The surface this nanobody covers on its target, a SWIM-type domain-containing protein from Claviceps, is a set of strands bordered by a helix and a tryptophan-bearing loop. Aromatic side chains and exposed backbone share it with acidic and basic residues.

Target: MRFVTAIIPIFFTYATALDRSCACNSLTPGSPWVYNWELTKYTCRHNYASAANYDSGSGRCIPNRGLMVFDQFQNDCIQAGTKDGFYRYNEDETVDTSQKLWVHYASATCD

Starting binder: DVQLVESGGGLVQPGGSLRLSCAASGFTLSYAPMSWFRQAPGKEREFIGAIRSRSDTTYYADSEKGRFTISRDNSKNTLYLQMNSLRPEDTAVYYCAAAVVDPGSGGRTQNYWGQGTLVTVSS

Backbone model:
Amino acid sequence: MRFVTAIIPIFFTYATALDRSCACNSLTPGSPWVYNWELTKYTCRHNYASAANYDSGSGRCIPNRGLMVFDQFQNDCIQAGTKDGFYRYNEDETVDTSQKLWVHYASATCD
Amino acid sequence: DVQLVESGGGLVQPGGSLRLSCAASGFTLSYAPMSWFRQAPGKEREFIGAIRSRSDTTYYADSEKGRFTISRDNSKNTLYLQMNSLRPEDTAVYYCAAAVVDPGSGGRTQNYWGQGTLVTVSS
């Protein structure tokens, strides 16, 4: 069995999840983890332009088909949020490149 | 229906150790990013550390590096804070917090806090 032997403890913890949408969270020391809509929107559009849409009603990144891959989406939140930087969007949905943003730590929640 | 309950606080001598628990109900703890804080009387709330969702990756405040360890037991739906080499300055109420998807608000993540557990480090 090609897939069973490669994943020992983590597989049992995460094997049953159905991830129909995902969001990025951020943490600055001094505050708890919070939903970060700006990071979620940026990550969704930057990394998933052809595969998912940012839904402004729910504030989550929703795949056009199927399910999100949790580890990939979390890594994308972390990459944009803590390494590359990200941008806000203007009211007209254009990217506001006047200020690049970072967060101290990032994670994902998928549901 | 989401609830966090801290326990394990008490009186301990300097140099001692204590393990705090944060029991979760109403959600699967391993799917939520979580964090520990403390607040001493008359002081601002202080970040201790955090853990990512579905991962054992942890982050710690520089002041606590090496003394405190965050872990969780998914079978008990419980987060832990192991505190070693305790000092009187560690006296505080300790809180856990979780960012949980709230099904009633269209799937947005909401913050939940426990009630806190008192740790007193005194000779």

All structures and shifts in binding here are computed, and none has been confirmed by measurement. Numbering is sequential along each chain, not by antibody convention. Each mutant is made from, and compared with, the reference, meaning the best design so far. Changes are always in the binder.

## Mutant 1

Binder P33, in CDR1, rests on target W33 and T109. Binder R54, in CDR2, touches target Y14 and F70, salt-bridges D19 and hydrogen-bonds to the C110 backbone. Does P33L/R54L weaken or strengthen binding?

Prediction: It weakens binding greatly, and no reliable pose emerges. Leucine cannot make arginine's polar contacts, though either change could be responsible.

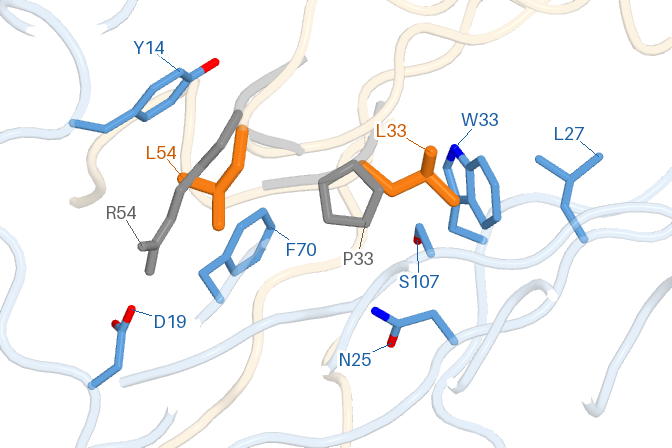
P33L/R54L overlaid on the reference pose near target D19, W33 and F70, with old side chains gray, new ones orange and target residues blue. Here and below, any dashes link polar atoms that lie close in one sampled model; the description keeps to bonds found in a majority of the models.

## Mutant 2

In CDR3, the binder's G107 backbone hydrogen-bonds to target R60, while binder T109 only grazes the target. True or false: G107A/T109L makes a weaker binder.

Prediction: False; it binds more strongly and becomes the reference. A107 meets target Y35 and G59 and pairs backbones with S58, while L109 lies against target N25, V34 and Y35. Added nonpolar packing probably helps.

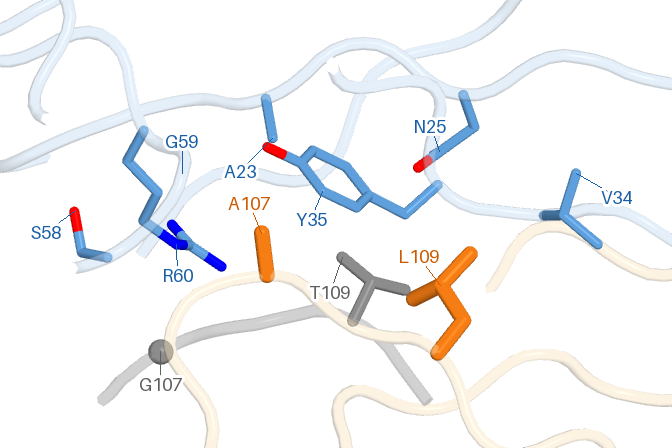
G107A/T109L beside target N25, V34, Y35 and S58.

## Mutant 3

In CDR2, binder R52 lies against target W33, Q74, I78 and S107. Binder Y59 touches target W33 and Y105 and hydrogen-bonds to the A106 backbone. With R52K/Y59R, would binding get stronger?

Prediction: No, it would weaken sharply, leaving the pose uncertain. Replacing a ring with a charge beside target aromatics may be the cause.

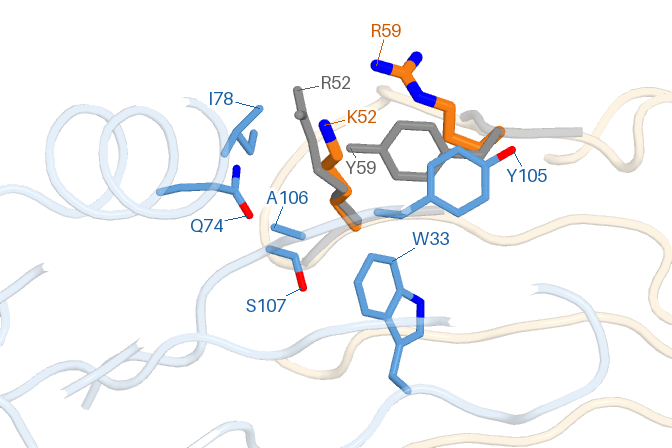
R52K/Y59R beside target W33, I78 and Y105.

## Mutant 4

In CDR3, binder V101 touches target T109, and binder A107 contacts target Y35, S58 and G59. Would V101L/A107R bind less well than the reference?

Prediction: No, it would bind better, and both changes carry forward. L101 extends to target D111. R107 salt-bridges that aspartate and hydrogen-bonds to target S21, gains that plausibly outweigh repulsion from nearby target R60.

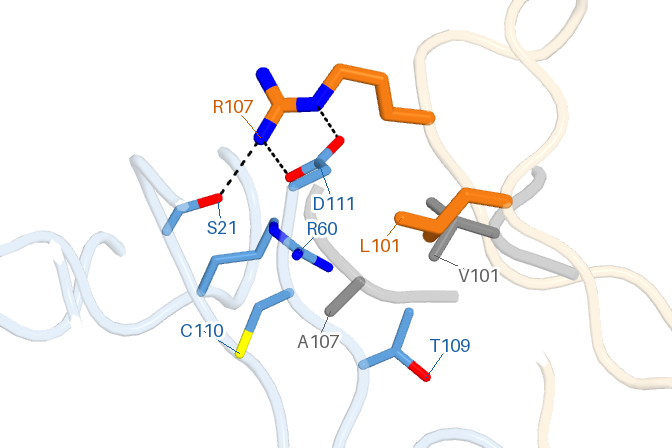
V101L/A107R near target S21, R60 and D111, with the old binder overlaid on the new pose.

## Mutant 5

Binder S35, in CDR1, skims target L27 and P32, while binder R54 engages target D19, F70 and C110. Is S35M/R54M expected to bind more strongly?

Prediction: No, far more weakly, without a dependable pose. Methionine cannot keep the salt bridge at 54 and may crowd position 35.

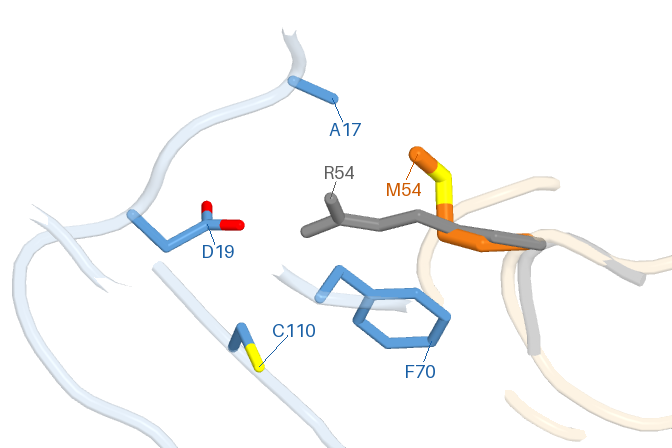
R54M beside target D19, F70 and C110.

## Mutant 6

Binder R54 pairs with target D19, and binder L109 covers target V34, Y35 and T109. Does R54K/L109H weaken or strengthen binding?

Prediction: It weakens binding greatly, and the pose is unresolved. Lysine keeps the charge but may miss arginine's hydrogen-bond geometry, or histidine may suit leucine's site poorly.

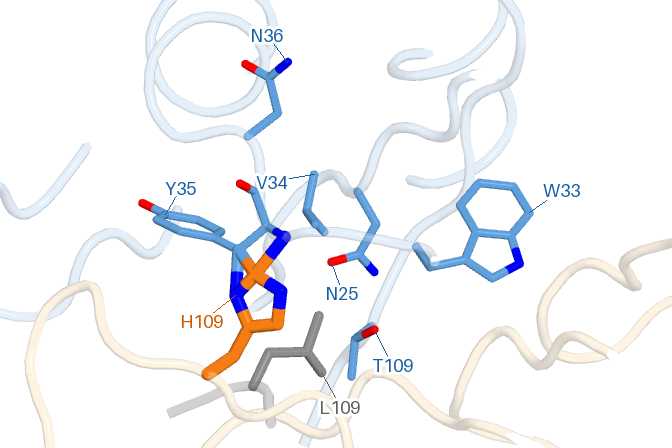
L109H beside target V34, Y35 and T109.

## Mutant 7

Target W33 hydrogen-bonds with the backbone of binder M34 and touches binder A50. True or false: M34L/A50Y weakens binding.

Prediction: True, severely, with no trustworthy pose. Leucine retains the backbone groups, so the likelier problem is a tyrosine too large to sit beside the tryptophan.

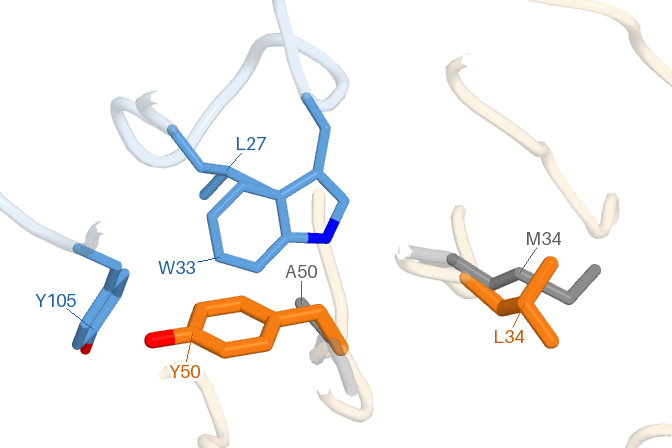
M34L/A50Y overlaid on the reference pose near target L27, W33 and Y105.

## Mutant 8

In CDR3, binder A99 hardly reaches target W33, while binder L109 rests on target V34, Y35 and T109. With A99D/L109Y, would binding get stronger?

Prediction: No, it would be much weaker, and the binder cannot be placed reliably. Burying aspartate's charge could be costly, as could tyrosine's bulk.

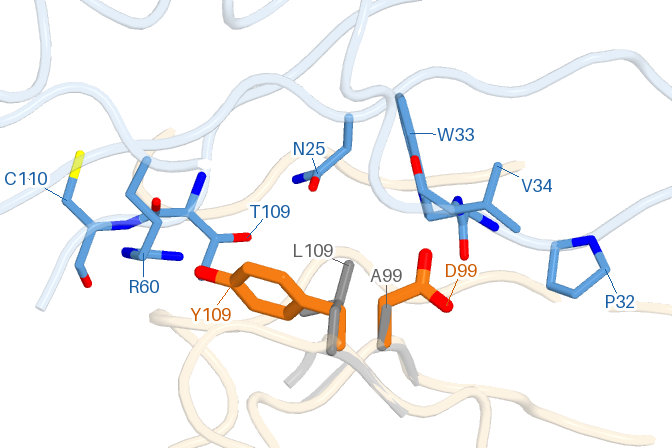
A99D/L109Y overlaid on the reference pose near target N25, W33 and V34.

## Mutant 9

The methyl group of binder A99 only brushes target W33. Would A99L bind less well than the reference?

Prediction: No, it would bind better, and it becomes the reference. L99 nestles against target N25, W33 and V34. This lone change earns the credit, probably by filling space that alanine leaves empty.

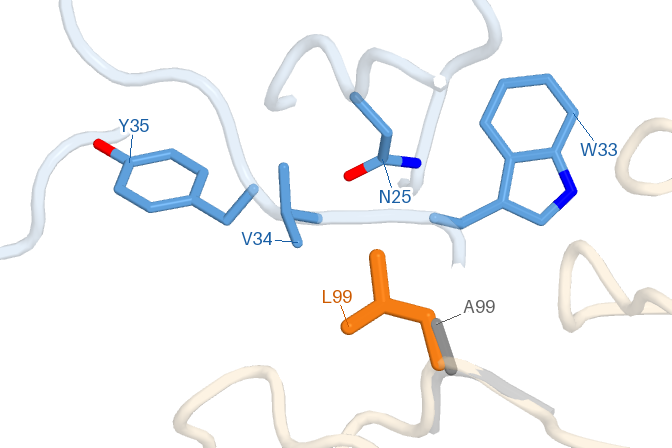
A99L beside target N25, W33 and V34.

## Mutant 10

Binder Y31, in CDR1, grazes target A17, and binder R54 engages target D19, F70 and C110. Is Y31F/R54I expected to bind more strongly?

Prediction: No, more weakly. F31 just reaches target F70. I54 still leans on that ring but loses the salt bridge and the hydrogen bond, suggesting that packing alone cannot replace arginine.

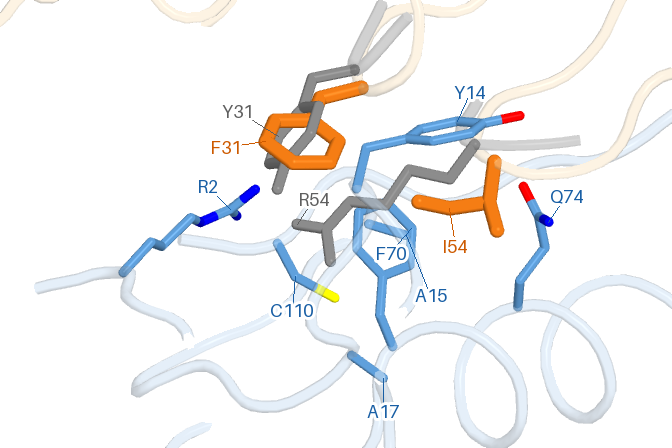
Y31F/R54I beside target A17, F70 and C110.

## Mutant 11

The binder's M34 backbone bonds to target W33, and binder L109 touches target Y35 and T109. Does M34V/L109T weaken or strengthen binding?

Prediction: Neither; it holds steady, and the reference stays. V34 keeps the backbone bond, and the new threonine still touches target T109. Packing on target Y35 seems dispensable here.

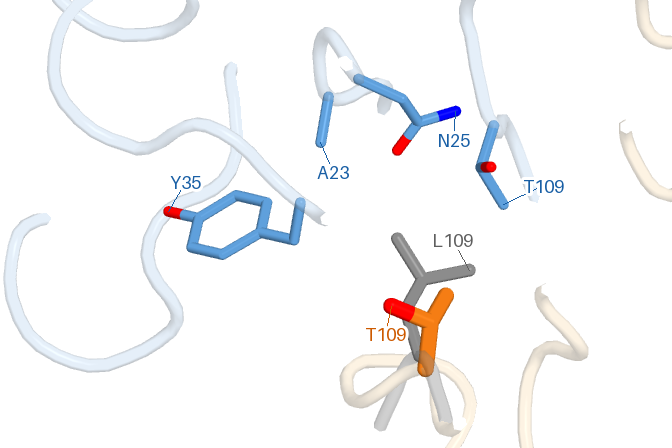
L109T beside target N25, Y35 and T109.

## Mutant 12

Binder N111, in CDR3, touches target P32 and hydrogen-bonds to the W33 backbone. True or false: N111M makes a weaker binder.

Prediction: True, much weaker. The binder shifts its pose, with M111 against target T28, S31 and V34 and its backbone bonded to T28. Asparagine's amide probably helps align the binder on this loop.

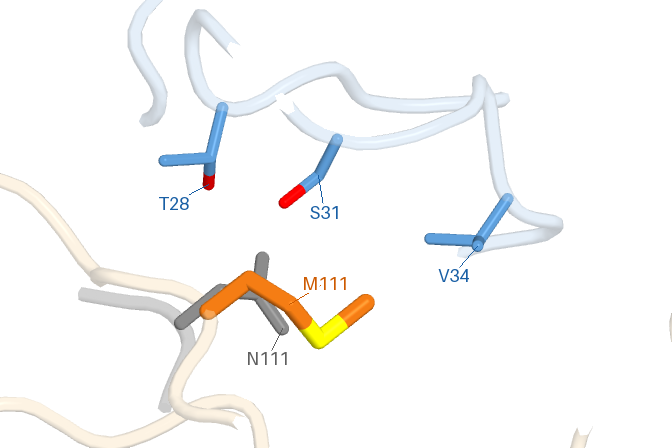
N111M near target T28, S31 and V34, with the old binder overlaid on the new pose.

## Mutant 13

Binder R54 bonds to target D19 and C110, and binder N111 to target W33. With R54P/N111M, would binding get stronger?

Prediction: No, it would fall steeply, leaving no credible pose. N111M is damaging alone, so proline's share is unclear.

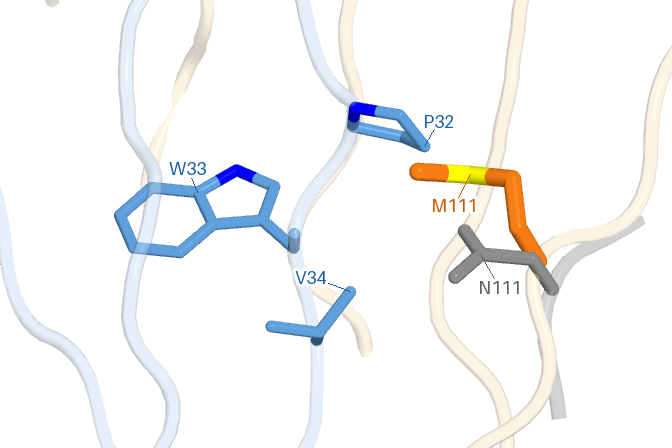
N111M overlaid on the reference pose near target P32, W33 and V34.

## Mutant 14

Binder Y59 lies against target W33 and Y105, while binder N111 holds target P32 and W33. Would Y59W/N111M bind less well than the reference?

Prediction: Yes, far less well. In an altered pose, W59 meets target Y35, and M111 repeats the contacts it makes as a lone change. That echo points to N111M as the main cause.

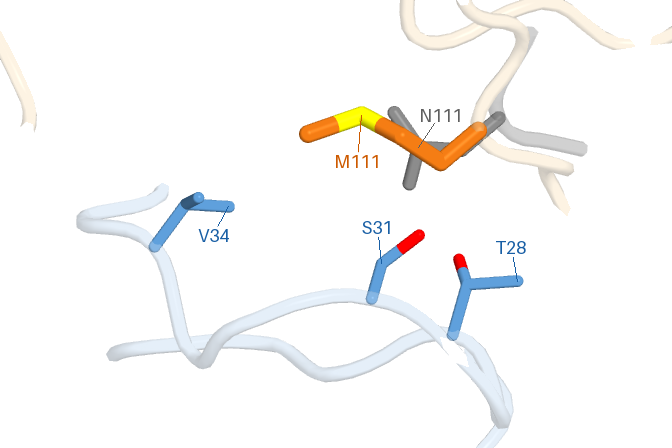
N111M beside target T28, S31 and V34, with the old binder laid onto the new pose.

## Mutant 15

Binder R52 rests on target W33, I78 and S107, and binder R107 salt-bridges target D111. Is R52S/R107T expected to bind more strongly?

Prediction: No, more weakly. S52 only skims target Q74 and S107, and T107 scarcely reaches target R60. Either the lost packing or the lost salt bridge could explain it.

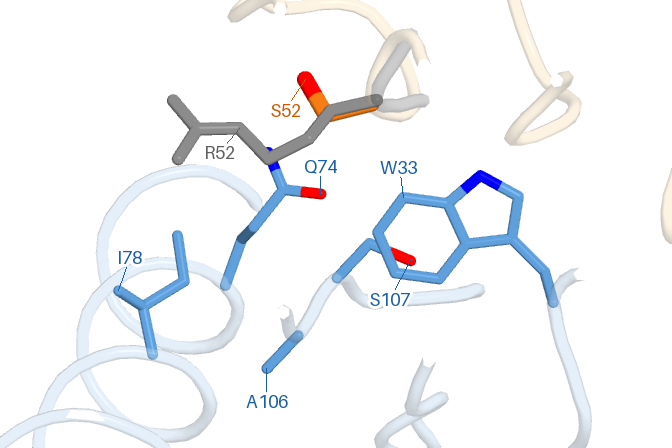
R52S beside target W33, Q74, I78 and S107.

## Mutant 16

Binder R52 covers target W33, I78 and S107, while binder L101 covers target R60, T109 and D111. Does R52A/L101A weaken or strengthen binding?

Prediction: Neither; it is about the same, and the reference stays. Both alanines make little contact, and binder S53 loses a hydrogen bond to target Q74. The contacts do not explain this tolerance, but it suggests that R107T is the costlier change in the previous mutant.

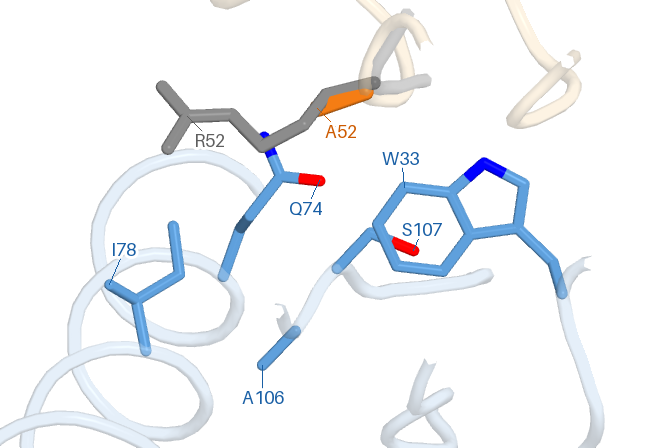
R52A beside target W33, Q74, I78 and S107.

## Mutant 17

Binder S53, in CDR2, hydrogen-bonds to target Q74 and the A108 backbone. Binder L99 touches target N25, W33 and V34. True or false: S53P/L99F weakens binding.

Prediction: True, greatly. P53 meets target F70 and S107 but lacks serine's hydroxyl, while F99 adds target Y35. Binder R54 trades target D19 and C110 for D71, and binder I51 loses its backbone bond to target W33. A disturbed CDR2 is the likely cost, though either change could cause it.

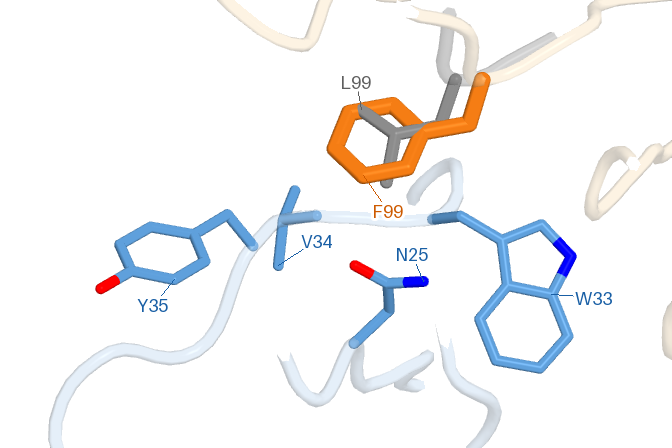
L99F beside target N25, W33, V34 and Y35.

## Mutant 18

Binder P33 sits on target W33, and binder L109 on target Y35 and T109. With P33F/L109T, would binding get stronger?

Prediction: No, it would weaken sharply, with no settled pose. Since L109T is tolerated alongside M34V, suspicion falls on phenylalanine crowding the tryptophan.

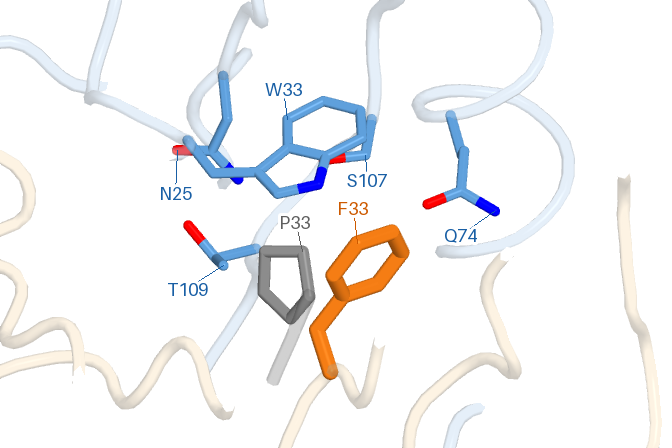
P33F beside target N25, W33 and S107.

## Mutant 19

The ring of binder P33 meets target W33, while binder L109 touches target Y35 and T109. Would P33D/L109A bind less well than the reference?

Prediction: Yes, less well. D33 keeps contact with target W33 and hydrogen-bonds to N25 and S107. However, A109 only grazes target Y35, and binder I51 loses its bond to target W33. The new bonds may not repay these losses and the cost of stripping water from aspartate.

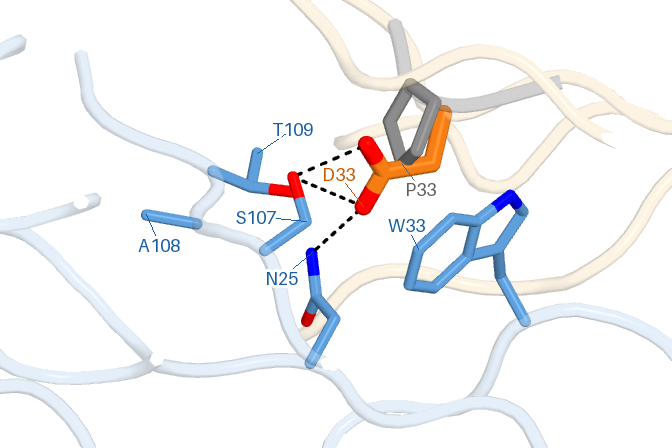
P33D beside target N25, W33 and S107.

## What this target wants

The best design is mutant 9, predicted to bind far better than the start. It carries A99L/V101L/G107R/T109L, all in CDR3.

Final binder: DVQLVESGGGLVQPGGSLRLSCAASGFTLSYAPMSWFRQAPGKEREFIGAIRSRSDTTYYADSEKGRFTISRDNSKNTLYLQMNSLRPEDTAVYYCAALVLDPGSGRRLQNYWGQGTLVTVSS

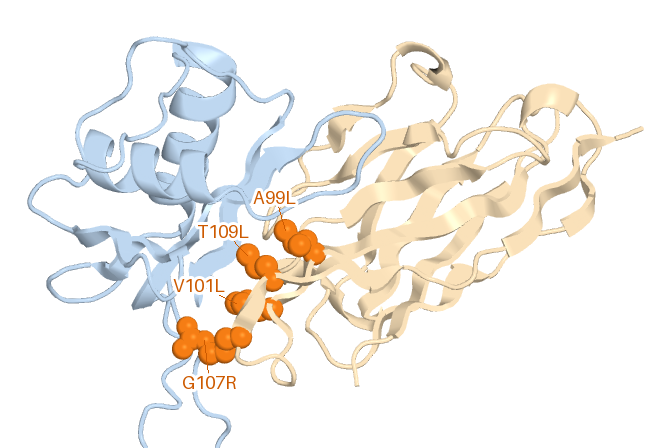
The final complex, with the target pale blue, the binder pale orange and side chains that differ from the start as orange spheres.

The predictions favor a binder that surrounds target W33 without crowding it: compact P33 and A50, aromatic Y59, a leucine at 99, and backbone hydrogen bonds from positions 34 and 51. The binder's framework aromatics F37, F47 and W113 cover the neighbouring stretch of the target.

Around that core, they favor specific polar partners: binder R54 for target D19 and C110, binder S53 for target Q74 and A108, binder N111 for the target W33 backbone, and probably binder R107 for target D111. Binder positions 52, 101 and 109 accept smaller side chains in some combinations.

The clearest change to avoid is N111M. On the less direct evidence of paired changes, the predictions also disfavor replacing R54, putting proline at 53, adding aromatic bulk at 33 or 50, and introducing charge at 33, 59 or 99.